# Mutating an antibody Fv against a MoaD/ThiS family protein

The target is a MoaD/ThiS family protein from *Anaerolinea thermolimosa*, possibly one domain of it: MRNWDEARSLTGLSCLITMVSIMEINLYATLRSLVGQKKLELAWQPDLTLRGLLTRLTESYPSLQGKILDGDGSIVSHVRVFVNGRDAVFLPEGLDAQIAPGDKIDIFPPIGGGE

The starting antibody Fv has these heavy and light variable domains: VH: QVQLVQSGAEVKKPGSSVKVSCKASGGSSDRLGISWVRQAPGQGLEWMGWIIISLGIINYAQKFQGRVIITADESSNTAYMELNSLKSEDTAVYYCAKQLDPDDDDDDFSWYVVLLIWGQGTMVTVSS VL: DIVLTQTPLSLPVSLGDQASISCRSSQSLLLSDGNNSLHWYLQKPGQSPKLLIYKASSRASGVPDRFSGSGSGTDFTLKISRVEAEDLGVYFCSQVSLDYHFTFGAGTKLELK

Backbone model:
Amino acid sequence: MRNWDEARSLTGLSCLITMVSIMEINLYATLRSLVGQKKLELAWQPDLTLRGLLTRLTESYPSLQGKILDGDGSIVSHVRVFVNGRDAVFLPEGLDAQIAPGDKIDIFPPIGGGE
Amino acid sequence: QVQLVQSGAEVKKPGSSVKVSCKASGGSSDRLGISWVRQAPGQGLEWMGWIIISLGIINYAQKFQGRVIITADESSNTAYMELNSLKSEDTAVYYCAKQLDPDDDDDDFSWYVVLLIWGQGTMVTVSS
Amino acid sequence: DIVLTQTPLSLPVSLGDQASISCRSSQSLLLSDGNNSLHWYLQKPGQSPKLLIYKASSRASGVPDRFSGSGSGTDFTLKISRVEAEDLGVYFCSQVSLDYHFTFGAGTKLELK
């Protein structure tokens, strides 16, 4: 559950401060081996979309190039991206979904390590 | 050893909803993947979706996307399956089953392989 | 979108017979790690399904060696060398797709002639 928006909407002026929050992105299986860690961190920014987040992730961690997003900016076949436990494919706005600072992102490679 | 115990049989009217519980007890898995599978009388098995209780990650079968809501309560190790807008063809036994890999060398990845441990099933009858 | 086709749908046998059940997949089930994501379950009347064979050919714990699984890619077979009364029931093949979806074959009922 996002705690950010209720505090901001009640006070107006005090909500003008840009939130500087670190997003937690969890990797599983062979994706962990590619980057050497289970969790990745990226700074949240206003108007961040799921596409923007995944793009920055692959830019910040070159070993993920071609492993999460393909050349046309779609999620690689059989890679699963979950936002707050929900498959991104079924979000109403898909990859254009807005990402809040507290959203939990989990990324799974294809079964068997891919290919 | 994990044991899965489901809530009791239910009789429902068309258009209503049903929520079946599946409580996991025993064992010491820190990641518990639970699938829901249904079986209409005299018919085959139909996978509905799964949840990883400790992580809140949910994966739905395409057929049930939008009609089924799978949730969990981590503190009680209980998964729930709610099916909305019931029709007579939803009459079935609903099973929960624990996912794992019997060769379990990688707990993050291997638990998705088979449905090893099954609950006793919950009969849901939809009749007017 | 993977479809599993089981044949036959009904298999009448006498006790002691050899039995063979086929499962064909619409797509290859061979994973990059060399395993096939194809599994077999037995459901006896009034019971929940139980795992019999996993990864095409590995027997689950407690499964007698008269059960064997074989095949790779798209064509798989379950064999029972000598059918016993406790083997009667419905056999399902099952797969887990690359994106973590399960599907089942329609089932093969093993029954006495």

Antibody residues carry the prefix H: (heavy) or L: (light) and are numbered sequentially along each chain, not by an antibody scheme. Residues without a prefix belong to the target. All structures and effects on binding here come from computer prediction, not from measurement.

The site spans a strand surface (Tyr28, Arg80, Phe82, Asp106 and Phe108), neighboring loops, the helical residues Arg32 and Phe90, and the glycine-rich tail from Pro109 to Glu115. In the starting model, CDR-H2 lies against the strands, CDR-H3 reaches Arg32 and Phe108, CDR-L3 runs from His78 and Arg80 to Ile111, and CDR-L1 meets the tail. Each round mutates the parent, meaning the best design so far, and is compared with it.

## Round 1: H:I57Q + L:D99Q

H:Ile57 in CDR-H2 packs against Phe82, Asp106 and Phe108. L:Asp99 in CDR-L3 rests on His78 and Arg80, hydrogen-bonding to the latter through its backbone.

Predicted affinity decreases sharply, and the parent stays. The variant has no reliable pose, so its contacts are unknown. A polar amide may suit the two phenylalanines poorly, and removing a negative charge beside Arg80 could add to the loss.

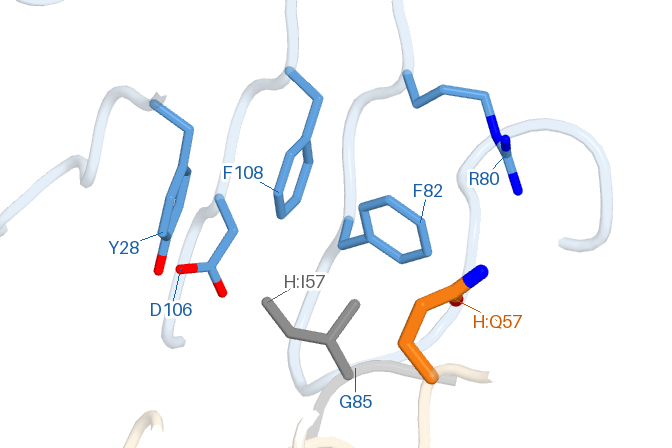
H:I57Q near Phe82, Asp106 and Phe108, with the old side chain in gray, the new one in orange and target residues in blue. Throughout, dashed lines are the polar contacts of just the one model drawn; the text goes by what most predictions agree on, which may be fewer bonds.

## Round 2: H:F109M + L:Y100L

H:Phe109 in CDR-H3 only grazes Ala29. L:Tyr100 in CDR-L3 packs against Arg80, Phe108 and Ile111 and hydrogen-bonds to the Pro109 backbone.

The pair is computed to be highly unfavorable and is dropped. No dependable complex emerges. The tyrosine is the likelier cause, since it has more contacts to lose and leucine offers neither a flat ring nor a hydroxyl.

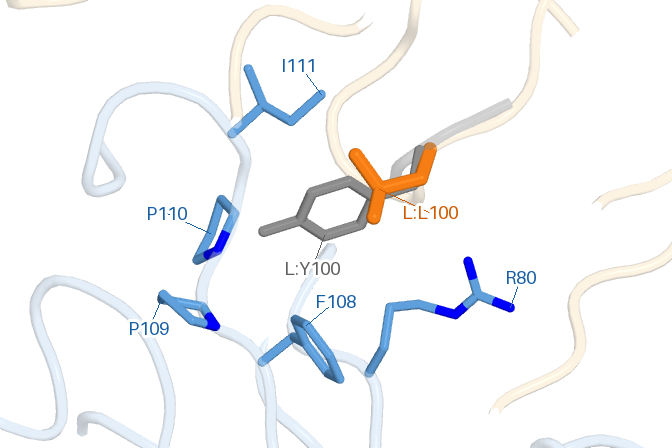
L:Y100L, laid onto the parent's pose, beside Arg80, Phe108, Pro109 and Ile111.

## Round 3: H:G56N + L:L98M

H:Gly56 in CDR-H2 brushes Gly85. L:Leu98 in CDR-L3 packs on His78 and Pro110 and makes a backbone-to-backbone hydrogen bond with Ile111.

Predicted binding is stronger, and this variant becomes the parent. L:Met98 keeps the leucine's contacts, H:Asn56 lightly touches Asn84 and Gly85, and L:Asp99 gains a hydrogen bond to His78. Flexible methionine may let the loop settle better while staying hydrophobic, but either mutation could be responsible.

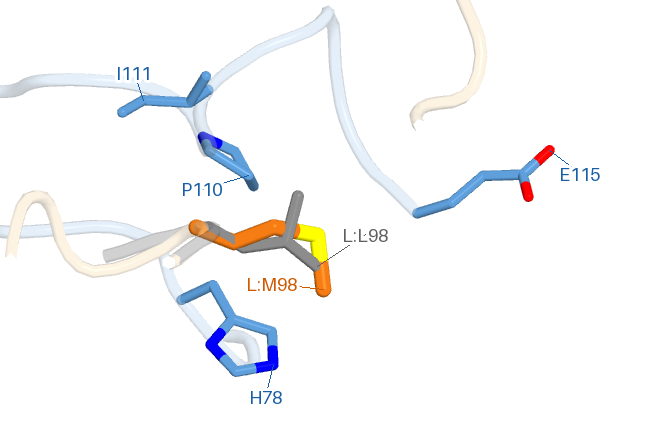
L:L98M with His78, Pro110 and Ile111.

## Round 4: H:I52K + L:S32D

H:Ile52 in CDR-H2 makes slight contact with Phe108. L:Ser32 in CDR-L1 hydrogen-bonds to the Gly112 backbone and lies against Glu115.

This variant underperforms in silico and is set aside. H:Lys52 finds no stable partner, while L:Asp32 merely skims Gly112 to Gly114, without the hydrogen bond. Aspartate may be repelled by Glu115, and a charged lysine is a poor neighbor for a phenyl ring.

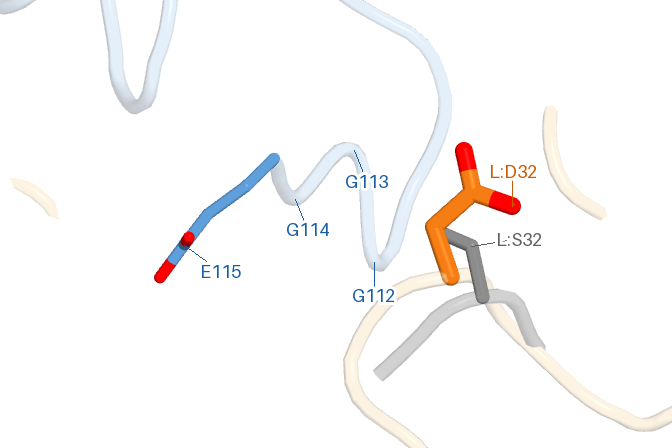
L:S32D beside the tail from Gly112 to Glu115.

## Round 5: L:S97D + L:Y100P

Both positions lie in CDR-L3. L:Ser97 grazes Ile111, and L:Tyr100 spans Arg80, Phe108, Pro109 and Ile111.

The mutations are predicted to weaken binding greatly, so neither is kept. The model cannot place the antibody with confidence. Proline removes the aromatic ring and constrains the backbone, which could distort the loop, while aspartate puts a charge near hydrophobic Ile111.

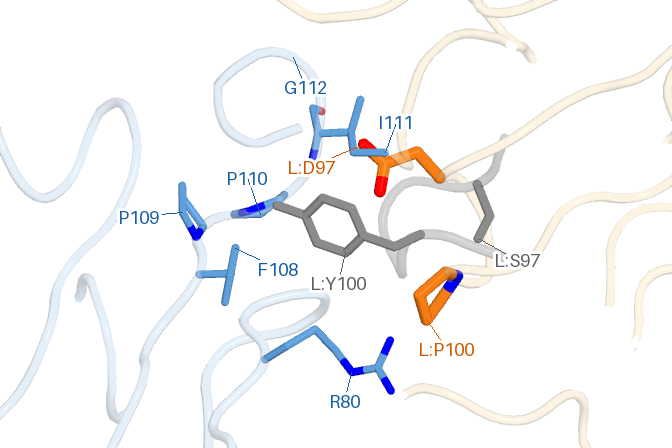
L:Y100P and L:S97D, laid onto the parent's pose, near Arg80, Phe108 and Ile111.

## Round 6: H:I57V + H:S110V + L:H101Y

H:Ile57 sits on Phe82, Asp106 and Phe108. H:Ser110 in CDR-H3 has no consistent target contact, and L:His101 in CDR-L3 just reaches Arg80.

Predicted affinity increases, and all three mutations pass into the new parent. H:Val57 retains the isoleucine's partners, suggesting that a smaller branched hydrophobe suffices there. Neither H:Val110 nor L:Tyr101 touches the target steadily, but L:Asp33 gains a backbone-to-backbone hydrogen bond with Gly112. The benefit may be indirect, and the contacts do not reveal which mutation supplies it.

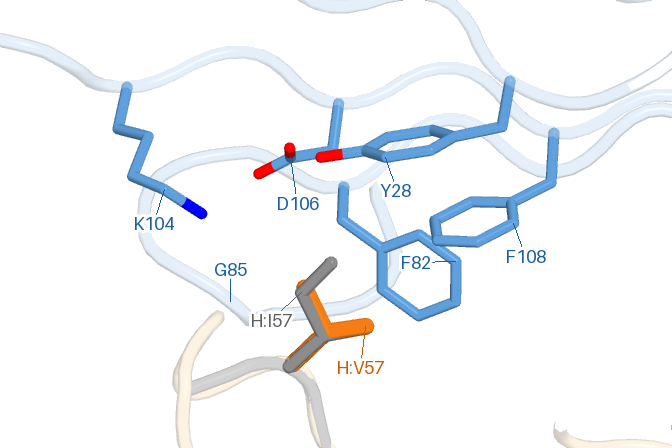
H:I57V against Phe82, Asp106 and Phe108.

## Round 7: L:S97T + L:D99L + L:Y100L

In CDR-L3, L:Ser97 brushes Ile111, L:Asp99 packs on His78 and bonds to Arg80 through its backbone, and L:Tyr100 bridges the strands and the tail.

Predicted binding is much weaker, leaving the parent in place. No credible pose is found. The two leucines remove a charge and a hydroxyl near Arg80, and hydrophobic bulk is probably no substitute for these polar groups or the ring.

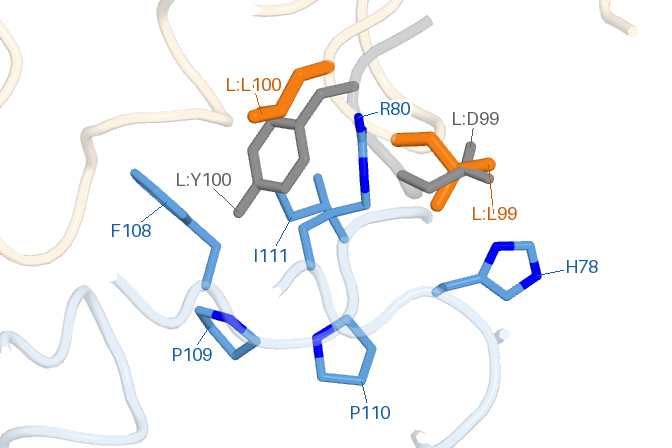
L:Y100L and L:D99L among His78, Arg80, Phe108 and Ile111.

## Round 8: H:R31Y + L:Y100H

H:Arg31 in CDR-H1 sits near Arg32, another positive charge. L:Tyr100 contacts Arg80, Phe108, Ile111 and the Pro109 backbone.

The variant underperforms by a wide margin in silico and is discarded. H:Tyr31 packs on Tyr28 and hydrogen-bonds to Arg32, and H:Trp111 picks up Ala29, Pro109 and Ile111. However, L:His100 keeps only the Pro109 bond and Ile111 packing, and L:Asp33 loses Gly112. The smaller ring seems unable to cover Arg80 and Phe108, which may outweigh any relief of charge repulsion.

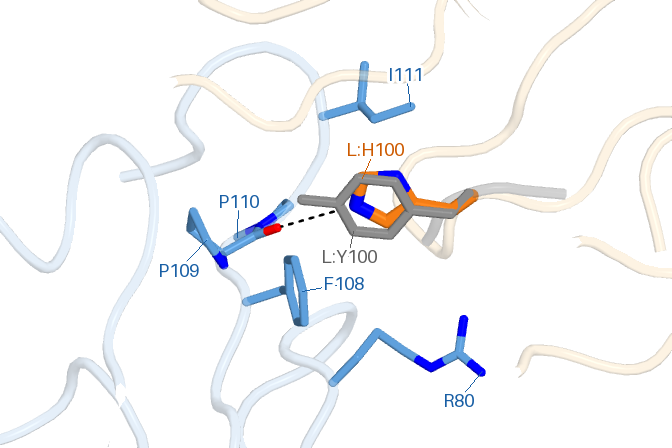
L:Y100H with Arg80, Phe108, Pro109 and Ile111.

## Round 9: H:V57G + L:Y100H

H:Val57 packs on Phe82, Asp106 and Phe108. L:Tyr100 also meets Phe108, along with Arg80, Pro109 and Ile111.

A large drop in predicted affinity follows, and the parent is retained. With the same histidine as in round 8, the pose is now uncertain. Glycine has no side chain to lay on the strands, so both chains plausibly lose their hold around Phe108.

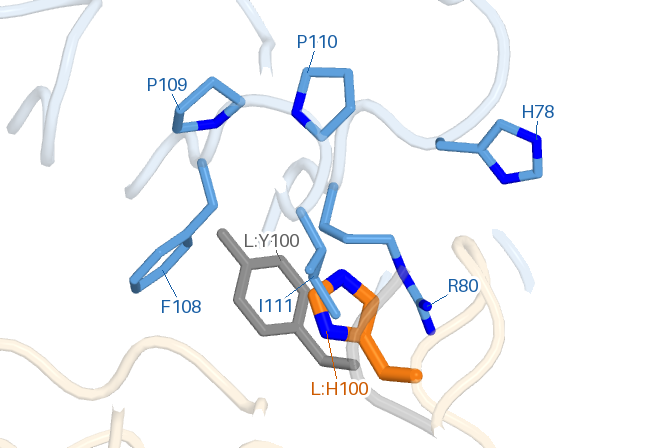
L:Y100H near Arg80, Phe108, Pro109 and Ile111.

## Round 10: L:S97L + L:D99G

L:Ser97 is at the edge of Ile111. L:Asp99 leans on His78, with its backbone bonded to Arg80.

This combination is computed to be strongly unfavorable and goes no further. L:Leu97 still only grazes Ile111, and L:Gly99 keeps the backbone bond but loses His78. Hydrogen bonds from H:Asn59 to Arg80 and from L:Ser32 to Gly112 and Gly114 disappear. H:Trp111 gains packing on Ala29 and Ile111, and L:Tyr101 bonds to Asp87, evidently without compensating. A more flexible CDR-L3 may let the wider interface shift.

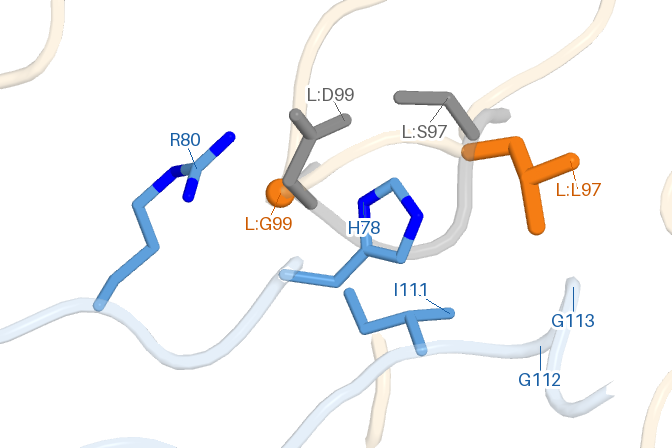
L:D99G and L:S97L beside His78, Arg80 and Ile111.

## Round 11: H:W50D + H:L55Q

In CDR-H2, H:Trp50 lightly touches Phe82. H:Leu55 packs on Tyr28, and its backbone hydrogen-bonds to Lys104.

Predicted binding weakens markedly, and the parent carries on. The complex has no trustworthy pose. Both mutations put polar groups beside aromatic target residues, and the large tryptophan may also support the antibody's own loops.

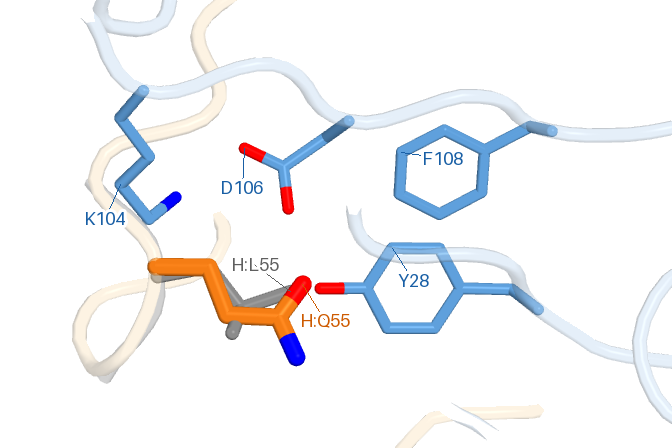
H:L55Q, laid onto the parent's pose, near Tyr28 and Lys104.

## Round 12: H:W50L + H:Y112R

H:Trp50 borders Phe82, while H:Tyr112 in CDR-H3 packs on Ile111 in this parent.

These changes are predicted to weaken binding severely and are not adopted. The model settles on no clear binding mode. Arginine brings a charge to a hydrophobic contact, and leucine, though nonpolar, may leave a gap where the tryptophan was. Their separate effects are unknown.

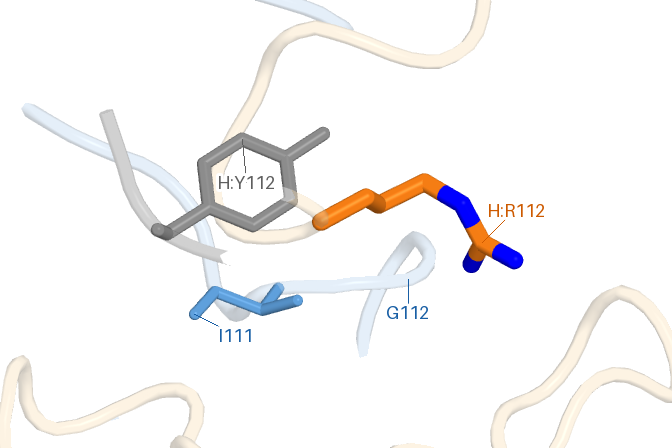
H:Y112R, laid onto the parent's pose, next to Ile111 and Gly112.

## Round 13: H:N56G + L:M98D

H:Asn56, which returns to its original glycine, brushes Asn84 and Gly85. L:Met98 packs on His78 and pairs its backbone with that of Ile111.

Predicted affinity decreases steeply, so asparagine and methionine stay. H:Gly56 grazes only Gly85, and L:Asp98 keeps His78 but loses the Ile111 bond. CDR-L1 also loosens: L:Leu31 leaves Ile111, and the bonds from L:Ser32 to Gly114 and L:Asp33 to Gly112 vanish. H:Trp111 gains contact with Ala29, Ile111 and Gly112. Since the starting design accommodates H:Gly56, the likelier culprit is a short, charged side chain unsettling the tail.

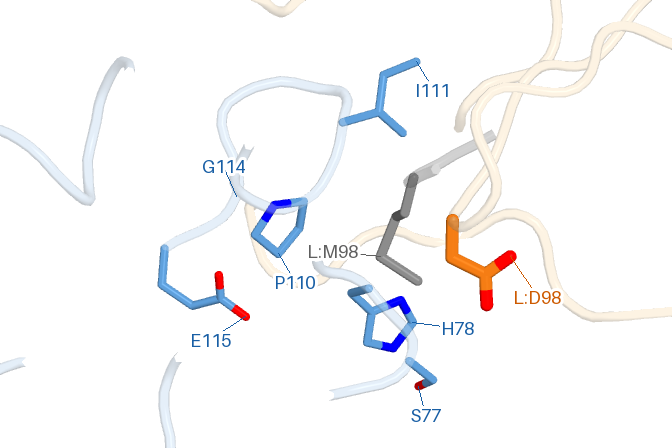
L:M98D with His78, Pro110 and Ile111.

## Round 14: H:R31D + L:D99T + L:Y100L

H:Arg31 lies close to the like-charged Arg32. L:Asp99 engages His78 and Arg80, and L:Tyr100 touches Arg80, Phe108, Pro109 and Ile111.

In silico, the variant badly underperforms the parent, which remains. Its pose is too uncertain to interpret. Aspartate could in principle attract Arg32, but any such benefit is probably swamped by the changes in CDR-L3.

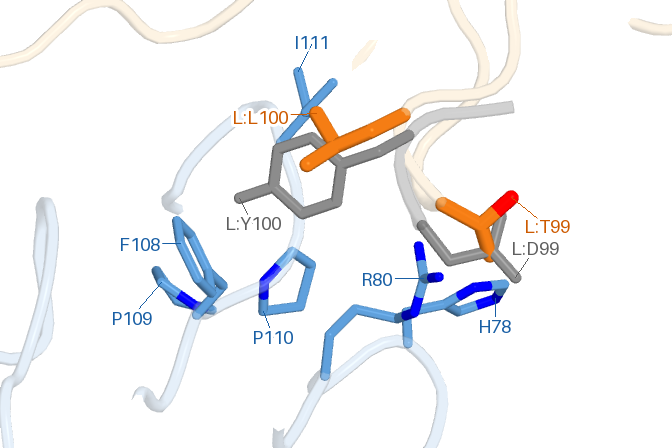
L:Y100L and L:D99T near His78, Arg80, Phe108 and Ile111.

## Round 15: H:W111V + L:S32Y

H:Trp111 in CDR-H3 packs on Phe108. L:Ser32 hydrogen-bonds to the backbones of Gly112 and Gly114.

The pair is predicted to strengthen binding, and both mutations are kept. L:Tyr32 lies along Gly113, Gly114 and Glu115 and hydrogen-bonds to Glu115. H:Val111 packs on Ile111, while its neighbor H:Val110 now reaches Tyr28 and Phe108. Glycines expose their backbone to a flat ring, and removing the bulky tryptophan may let CDR-H3 sit closer. Either effect, or both, could explain the gain.

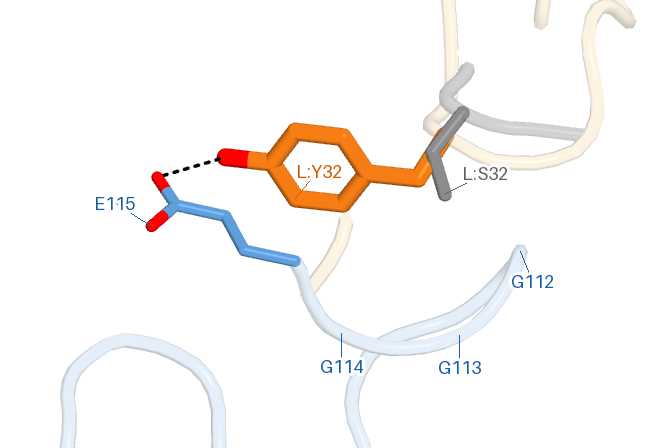
L:S32Y along Gly112, Gly113, Gly114 and Glu115.

## The resulting design

The best design overall comes from round 15: VH: QVQLVQSGAEVKKPGSSVKVSCKASGGSSDRLGISWVRQAPGQGLEWMGWIIISLNVINYAQKFQGRVIITADESSNTAYMELNSLKSEDTAVYYCAKQLDPDDDDDDFVVYVVLLIWGQGTMVTVSS VL: DIVLTQTPLSLPVSLGDQASISCRSSQSLLLYDGNNSLHWYLQKPGQSPKLLIYKASSRASGVPDRFSGSGSGTDFTLKISRVEAEDLGVYFCSQVSMDYYFTFGAGTKLELK

It carries H:G56N + H:I57V + H:S110V + H:W111V + L:S32Y + L:L98M + L:H101Y. Its predicted binding is much stronger than that of the starting antibody, and its interface is modelled with confidence.

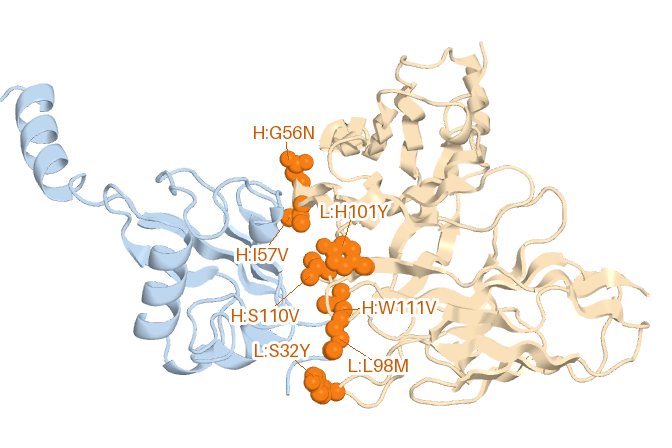
The whole final complex, with the target in pale blue, the antibody in pale orange and side chains that differ from the start as orange spheres.

## What this target wants from a binder

Because mutations were always combined, preferences at single positions are inferences.

In CDR-L3, the predictions favor keeping L:Tyr100, whose ring and hydroxyl suit the surface formed by Arg80, Phe108, Pro109 and Ile111. Every variant with leucine, proline or histidine there has far weaker predicted binding. They also favor L:Asp99 beside His78 and Arg80, a small L:Ser97, and a hydrophobic methionine or leucine at L:98, whose backbone pairs with Ile111.

On the strands, the models prefer nonpolar side chains: valine or isoleucine at H:57, H:Ile52 and H:Val110 around Phe108, and H:Leu55 on Tyr28, with H:Trp50 left intact. Polar contacts complete the modelled interface, including H:Asn59 with Arg80, the H:Ile58 backbone with Gly85, and salt bridges from H:Asp108 to Arg32 and Lys38.

Along the tail, the predictions favor hydrophobic cover for Ile111 from L:Leu31, L:Val96 and H:Val111, a backbone bond from L:Asp33 to Gly112, and a tyrosine at L:32 that can lie on the glycines and bond to Glu115. They argue against acids at L:32 or L:98, charged or polar replacements on the hydrophobic surfaces, and glycine at H:57 or L:99. They also give no support to easing the H:Arg31 repulsion at the expense of CDR-L3.